User: How can a nanobody satisfy both the polar backbone of a β-strand and the partly greasy helical surface beside it? That is the problem posed by this putative secreted Zn-dependent protease from Hymenobacteraceae.

The target sequence, possibly a single domain: MSLSFISLWLSTLLFSPSPAAKPEPKPAAVEASVSMIPWSGQKRLTWDDFAGSPASENQHHALTSTNMEMKVKCEKNQLKFRVEAVFNPRESWTKNRKSAALLAHEQLHFDLTELHARMLRKRLAELPNACSRGAADLNRYANEAFTNWHKEQDLYDSQCHHGLDKARQQEWVENVAARLLELEQYAS

The starting nanobody: QVQLVESGGGLVQAGDSLRLSCAASGRTSSIRTSAWFRQAPGKEREFVAAIRWSDGNTYYADSVRGRFTISKDNAKNTVNLRMNSLKSEDTAIYYCAAPHYSLLDGFDISGFYSYWGQGTQVTVSS

Predicted starting complex, target first:
Amino acid sequence: MSLSFISLWLSTLLFSPSPAAKPEPKPAAVEASVSMIPWSGQKRLTWDDFAGSPASENQHHALTSTNMEMKVKCEKNQLKFRVEAVFNPRESWTKNRKSAALLAHEQLHFDLTELHARMLRKRLAELPNACSRGAADLNRYANEAFTNWHKEQDLYDSQCHHGLDKARQQEWVENVAARLLELEQYAS
Amino acid sequence: QVQLVESGGGLVQAGDSLRLSCAASGRTSSIRTSAWFRQAPGKEREFVAAIRWSDGNTYYADSVRGRFTISKDNAKNTVNLRMNSLKSEDTAIYYCAAPHYSLLDGFDISGFYSYWGQGTQVTVSS
Repeated sequence: MSLSFISLWLSTLLFSPSPAAKPEPKPAAVEASVSMIPWSGQKRLTWDDFAGSPASENQHHALTSTNMEMKVKCEKNQLKFRVEAVFNPRESWTKNRKSAALLAHEQLHFDLTELHARMLRKRLAELPNACSRGAADLNRYANEAFTNWHKEQDLYDSQCHHGLDKARQQEWVENVAARLLELEQYAS
Repeated sequence: QVQLVESGGGLVQAGDSLRLSCAASGRTSSIRTSAWFRQAPGKEREFVAAIRWSDGNTYYADSVRGRFTISKDNAKNTVNLRMNSLKSEDTAIYYCAAPHYSLLDGFDISGFYSYWGQGTQVTVSS
């Protein structure tokens, strides 16, 4: 019980920076962004995507490293942004590569990340184009989105007992799928 | 989730140099951009300098370009501001700031910044 909440949402700590070495989107941040898997409605995770090594003292059976990557710029006084739900293979691991039920549980952590990314994209679409007028609201919406995302990720694991409660797991799967569909126009 | 703490302020004479430091703690891996702002009494907060952690690119307000240098220390999770040739007009509270996201442009827009330190006073006497 006590350790389950810690392991499953280290995603924000893992999101940053241990960039491998080279300059970014020019070449070097390429390494960090190339290793990340963007969320897809067409391709689900497989255990081969979980490339990390399990922490032997961690009592959880798997860890999903997922995050919302948000990039913002002001270009010619036009506010531009991109929000992307991503999965980090090197920071995600499993102790059980044979469990389809566990994989489905871990996949929903990623689906929840996309769901919250869609809700944020929806709010951001309403911002004024002028950078100074939109910047404070963008900042506030982002802070609220990350807060709500963390809360729902915690609630998901709490209610599903990390995937062991099959009935609750199915309710969450159906709820998230319906909410993703409702927000499909805000897919990236 | 991120705390920023400035240090290094003080009283100096015009022409002197001073080095400010901003230490980050908490989820420091989420910091992709760091900036310094300043606020003189009775004035609005203004941009001073920014650095992008991924490539080290730096950005400066015109009023400090050539005199101030922003730099980062990845090992210590700190961002520094070296201030040379200080003028009385540089007297202000200096704030370290970082956005909640990867900021690729618009570094001078204070509204983009989520995390702010408490500030450190710099006073330049003639």

Advisor: Every structure and binding outcome here is computed, not measured. Numbering is sequential along each chain, with no antibody scheme. Initially, the binder's CDR3 pairs with the target strand at M70 and V72, while binder Y101 and F112 reach from strand to helices. Each trial modifies the incumbent, the best design so far.

User: What does G111D do in CDR3?

Advisor: It is predicted to strengthen binding and becomes the incumbent. Glycine only grazes target A135, A136 and N139, whereas aspartate rests against both alanines. Added contact with the helix may help, though the pose also shifts.

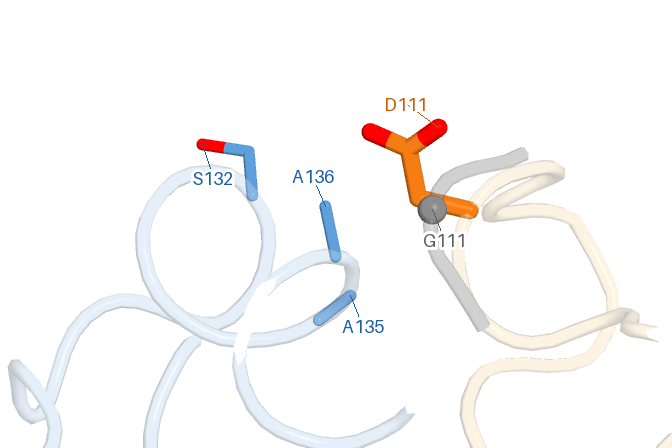
G111D near target S132, A135 and A136, with the old side chain gray, the new one orange and target residues blue. Throughout, dashed lines are the polar contacts of just the one model drawn; only those that persist from model to model count as bonds in the text.

User: And I109F, nearby?

Advisor: That is predicted to weaken binding, so isoleucine stays. It lies against target C74, while phenylalanine meets C131 and S132 instead. Contacts form elsewhere, but binder S102, D105 and D111 each lose one, suggesting that the ring displaces the loop.

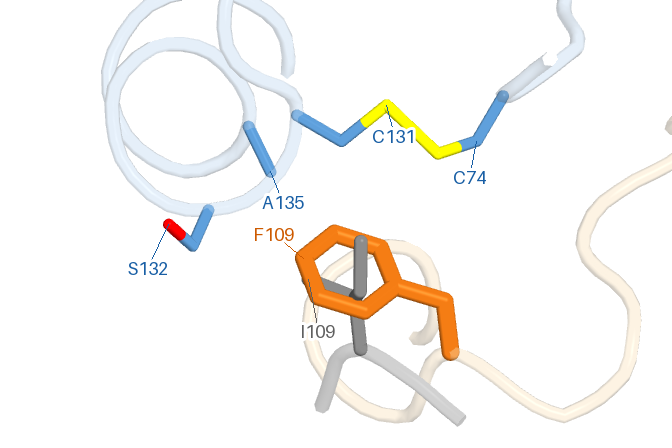
I109F with target C74, C131, S132 and A135.

User: What about L104V, along the strand?

Advisor: Predicted binding weakens sharply, and the incumbent stands. Valine keeps the backbone hydrogen bond to target V72 but trades contact with K71 for K73. Leucine's longer reach may better cover the hydrocarbon stems of these lysines.

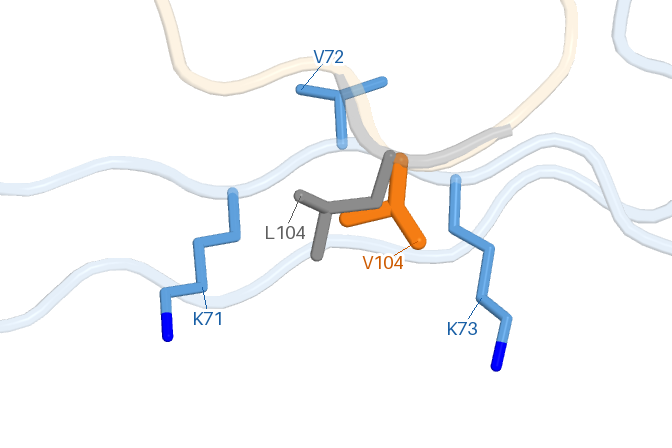
L104V beside target K71, V72 and K73.

User: How does L104Y+D111S+F112L+Y113R fare?

Advisor: The set is predicted to weaken binding greatly and is dropped. In the incumbent, the first three positions touch the target's strand and helix, while Y113 only brushes target N139. The variant has no reliable pose, and no single substitution can be blamed.

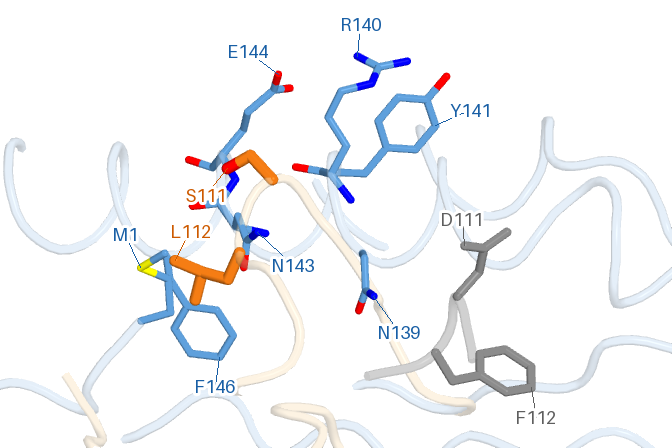
F112L and D111S, laid onto the earlier pose, with target residues including N139, R140 and N143.

User: And F112L alone?

Advisor: It too is predicted to weaken binding severely, so F112 remains. The ring nestles among target V72, C74, L79 and A135; with leucine, the binder cannot be placed confidently. This nonpolar pocket probably needs the broader side chain.

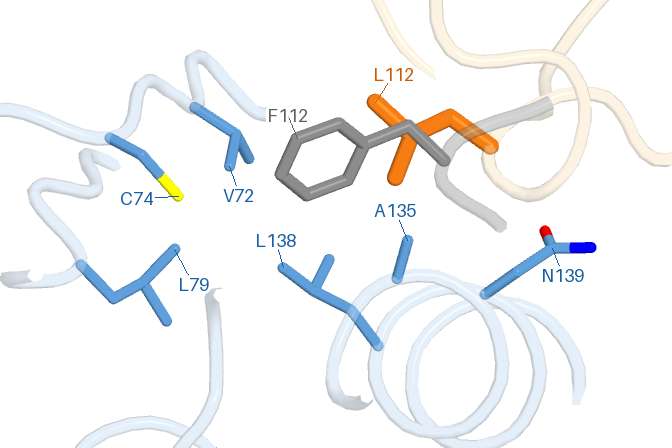
F112L amid target V72, C74, L79, A135, L138 and N139.

User: What happens with D105Q?

Advisor: Predicted binding becomes much weaker, leaving the incumbent in place. Aspartate sits against target K73 and C74, and its backbone hydrogen-bonds to that of C74. Glutamine yields no dependable pose. Either its extra length or the lost charge could be responsible.

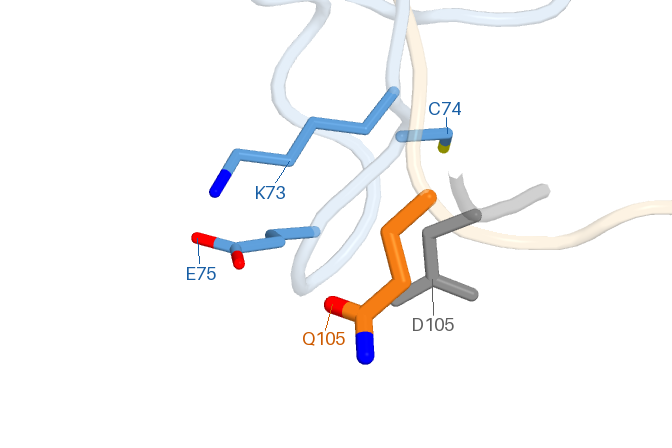
D105Q, laid onto the earlier pose, near target K73, C74 and E75.

User: D105E keeps the charge. What does it do?

Advisor: It is also predicted to weaken binding markedly and is discarded. The pose is again uncertain, so aspartate's strand contacts have no clear counterpart. Glutamate and glutamine share an extra methylene, which points to length.

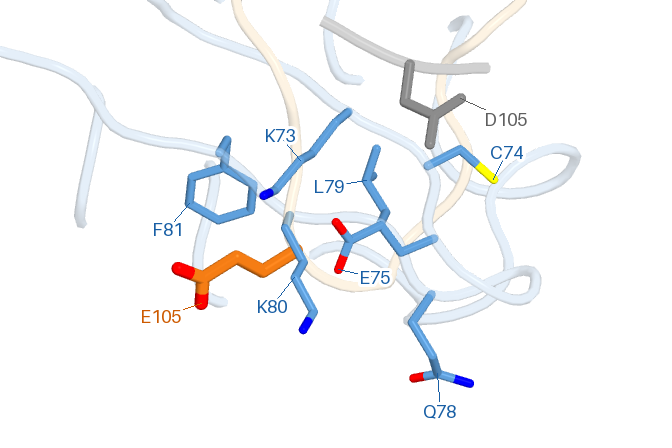
D105E, laid onto the earlier pose, with target residues including K73, C74 and E75.

User: What comes of R27L+P99I+D111G+S114G?

Advisor: Together they are predicted to strengthen binding, giving a new incumbent. Binder positions 27 and 99 had no steady contact by this stage; now L27 grazes target H150 and I99 grazes N139. G114 hydrogen-bonds to N139 through its backbone, where serine only brushed it, while G111 gives up aspartate's packing.

As the pose shifts, binder R32 forms a salt bridge with target E69, and binder L104 and Y115 reach target K73 and N143, respectively. Credit belongs to the set, which evidently does without D111.

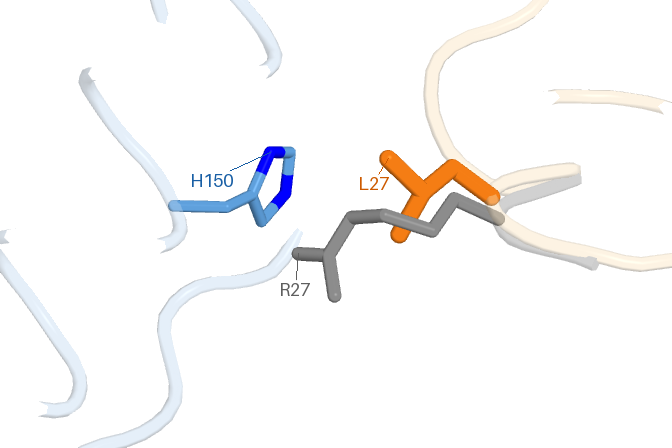
R27L near target H150, with the old binder laid onto the new pose.

User: What does D105N do?

Advisor: This substitution is predicted to strengthen binding and joins the incumbent. Asparagine keeps aspartate's length and its contacts with target K73 and C74, and hydrogen-bonds to the C74 backbone. Its amide can donate a hydrogen bond, unlike a carboxylate, which may explain the gain. Binder G111 also gains a backbone hydrogen bond to target N139, although I109 and F112 lose touch with C74.

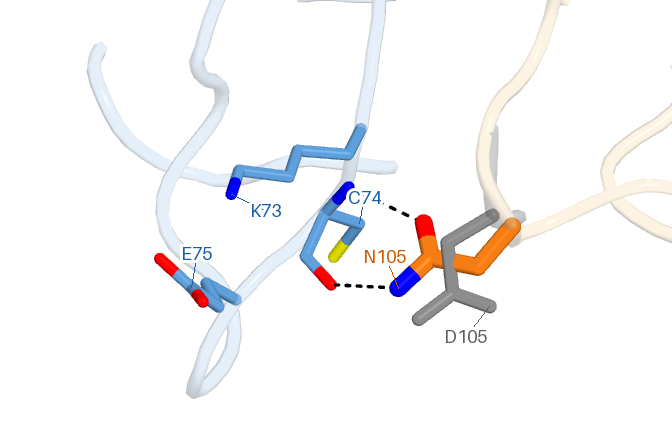
D105N beside target K73, C74 and E75.

User: And S34A, in CDR1?

Advisor: Predicted binding is essentially unchanged, so serine stays. Neither residue touches the target steadily. The pose shifts, with binder S102 gaining contact with target K71 and binder G111 losing its hydrogen bond.

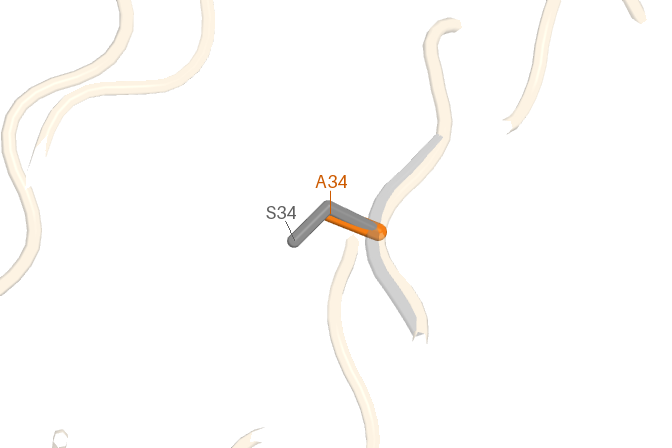
S34A, with the old binder laid onto the new pose and no target residue close enough to draw.

User: What about L104N?

Advisor: It is predicted to weaken binding substantially, and leucine is kept. L104 lies across target K71, V72 and K73 and pairs with the V72 backbone. Asparagine holds none of these contacts steadily. Taken with valine, this suggests that both reach and nonpolar character matter.

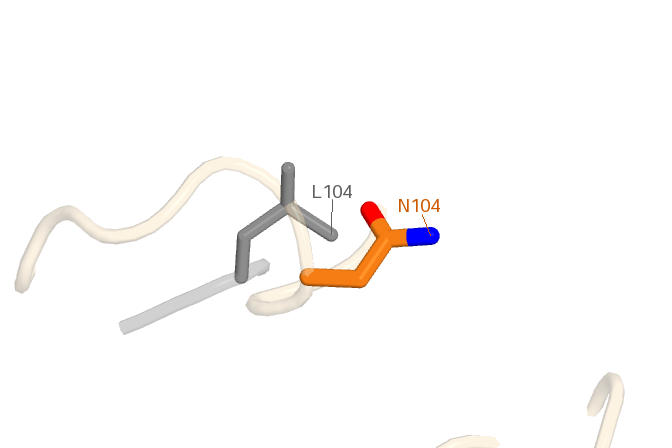
L104N, with the old binder laid onto the new pose and no target residue within drawing range.

User: How does L27R+H100N+Y101F+F112L turn out?

Advisor: Predicted binding weakens greatly, so none is adopted. Position 27 loses target H150, and N100 merely skims N143, where histidine lay against N143 and F146. F101 trades target V72 for F146. L112 loses L79, though it gains L138 and a backbone hydrogen bond to N139. Binder R32's salt bridge also disappears. F112L is a suspect from its earlier trial, but the effects cannot be separated.

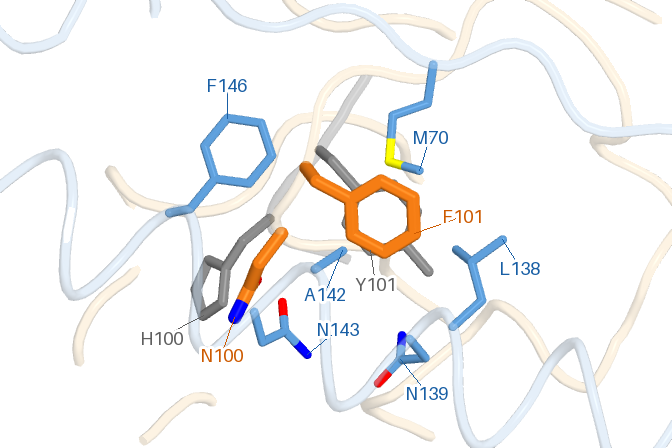
Y101F and H100N near target M70, L138, N139, A142, N143 and F146, with the old binder laid onto the new pose.

User: What does I109H do?

Advisor: It leaves predicted binding about level, and the incumbent stands. Isoleucine now only grazes target A135, and histidine only grazes S132. The position seems peripheral in this pose, although phenylalanine was unfavorable in an earlier one.

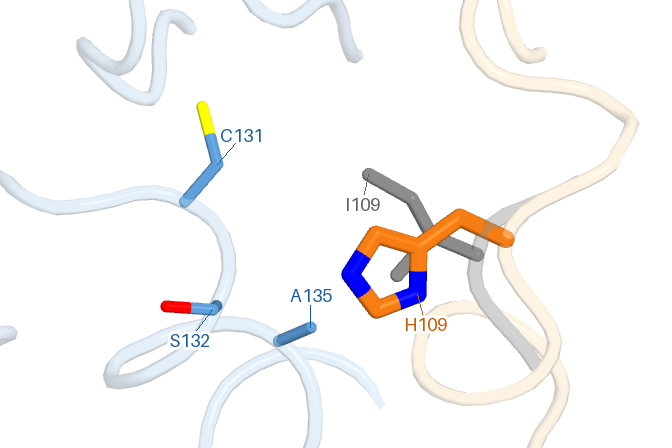
I109H near target C131, S132 and A135.

User: And S30K?

Advisor: That is predicted to weaken binding considerably, so serine remains. S30 rests on target F146, whereas lysine finds no steady partner. Binder L27 and Y115 also lose target H150 and N143, respectively. A long, charged side chain may keep CDR1 from settling against the helix.

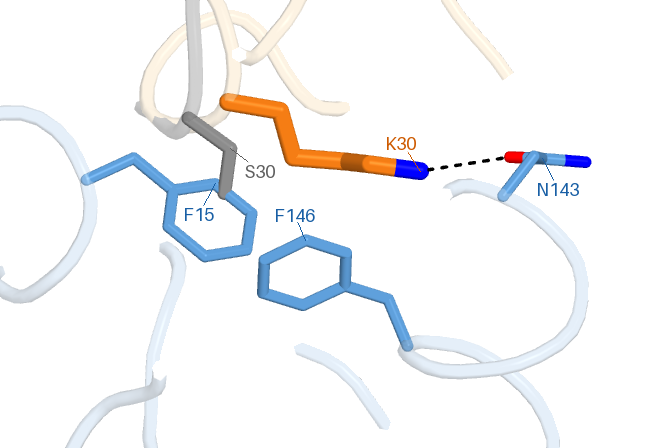
S30K near target F15, N143 and F146, with the old binder laid onto the new pose.

User: What about G111F?

Advisor: Predicted binding weakens drastically, and glycine is retained. Its backbone hydrogen-bonds to target N139, while the phenylalanine variant has no trustworthy pose. Since aspartate was accommodated earlier, the likely difficulty is the ring's bulk beside the helix.

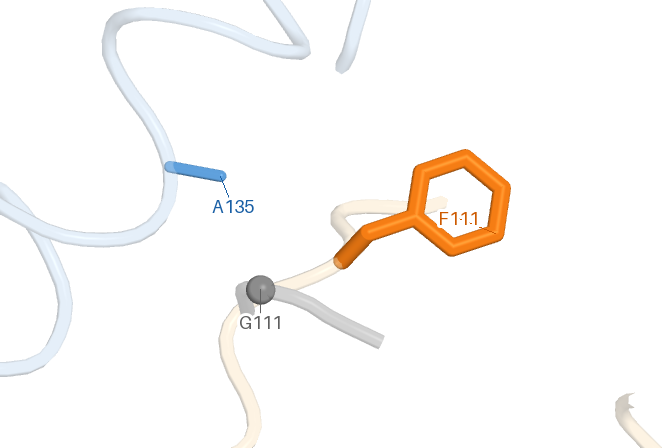
G111F, laid onto the earlier pose, beside target A135.

User: Which design is best overall?

Advisor: It carries R27L+P99I+D105N+S114G, with position 111 back to glycine. It is predicted to bind far more strongly than the start, with a confidently modelled interface.

Its sequence: QVQLVESGGGLVQAGDSLRLSCAASGLTSSIRTSAWFRQAPGKEREFVAAIRWSDGNTYYADSVRGRFTISKDNAKNTVNLRMNSLKSEDTAIYYCAAIHYSLLNGFDISGFYGYWGQGTQVTVSS

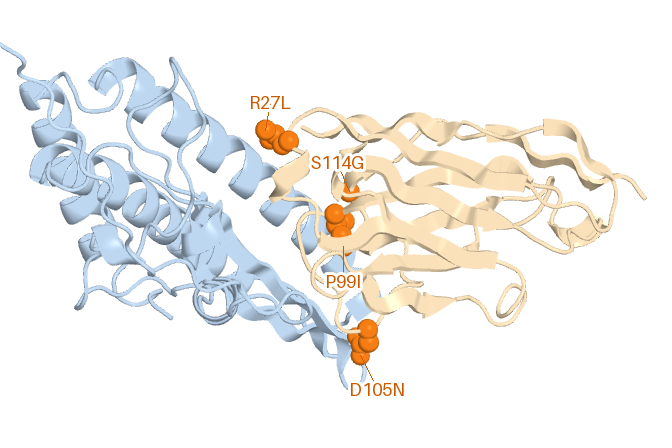
The final complex, with the target pale blue, the binder pale orange and side chains that differ from the start as orange spheres.

User: What does this target want from a binder?

Advisor: The predictions favor a CDR3 that pairs with the target strand through the backbones of S102 and L104, with leucine covering target K71 to K73 and a short amide at 105 meeting C74. They favor phenylalanine at 112 against target V72, L79 and A135, and small residues at 30 and 111 beside the helices. Binder Y101 spans strand and helix, H100 rests on target F146, and R32 pairs with target E69, though none of these was changed alone.

The predictions argue against valine or asparagine at 104, longer side chains at 105, leucine at 112, lysine at 30, and phenylalanine at 109 or 111.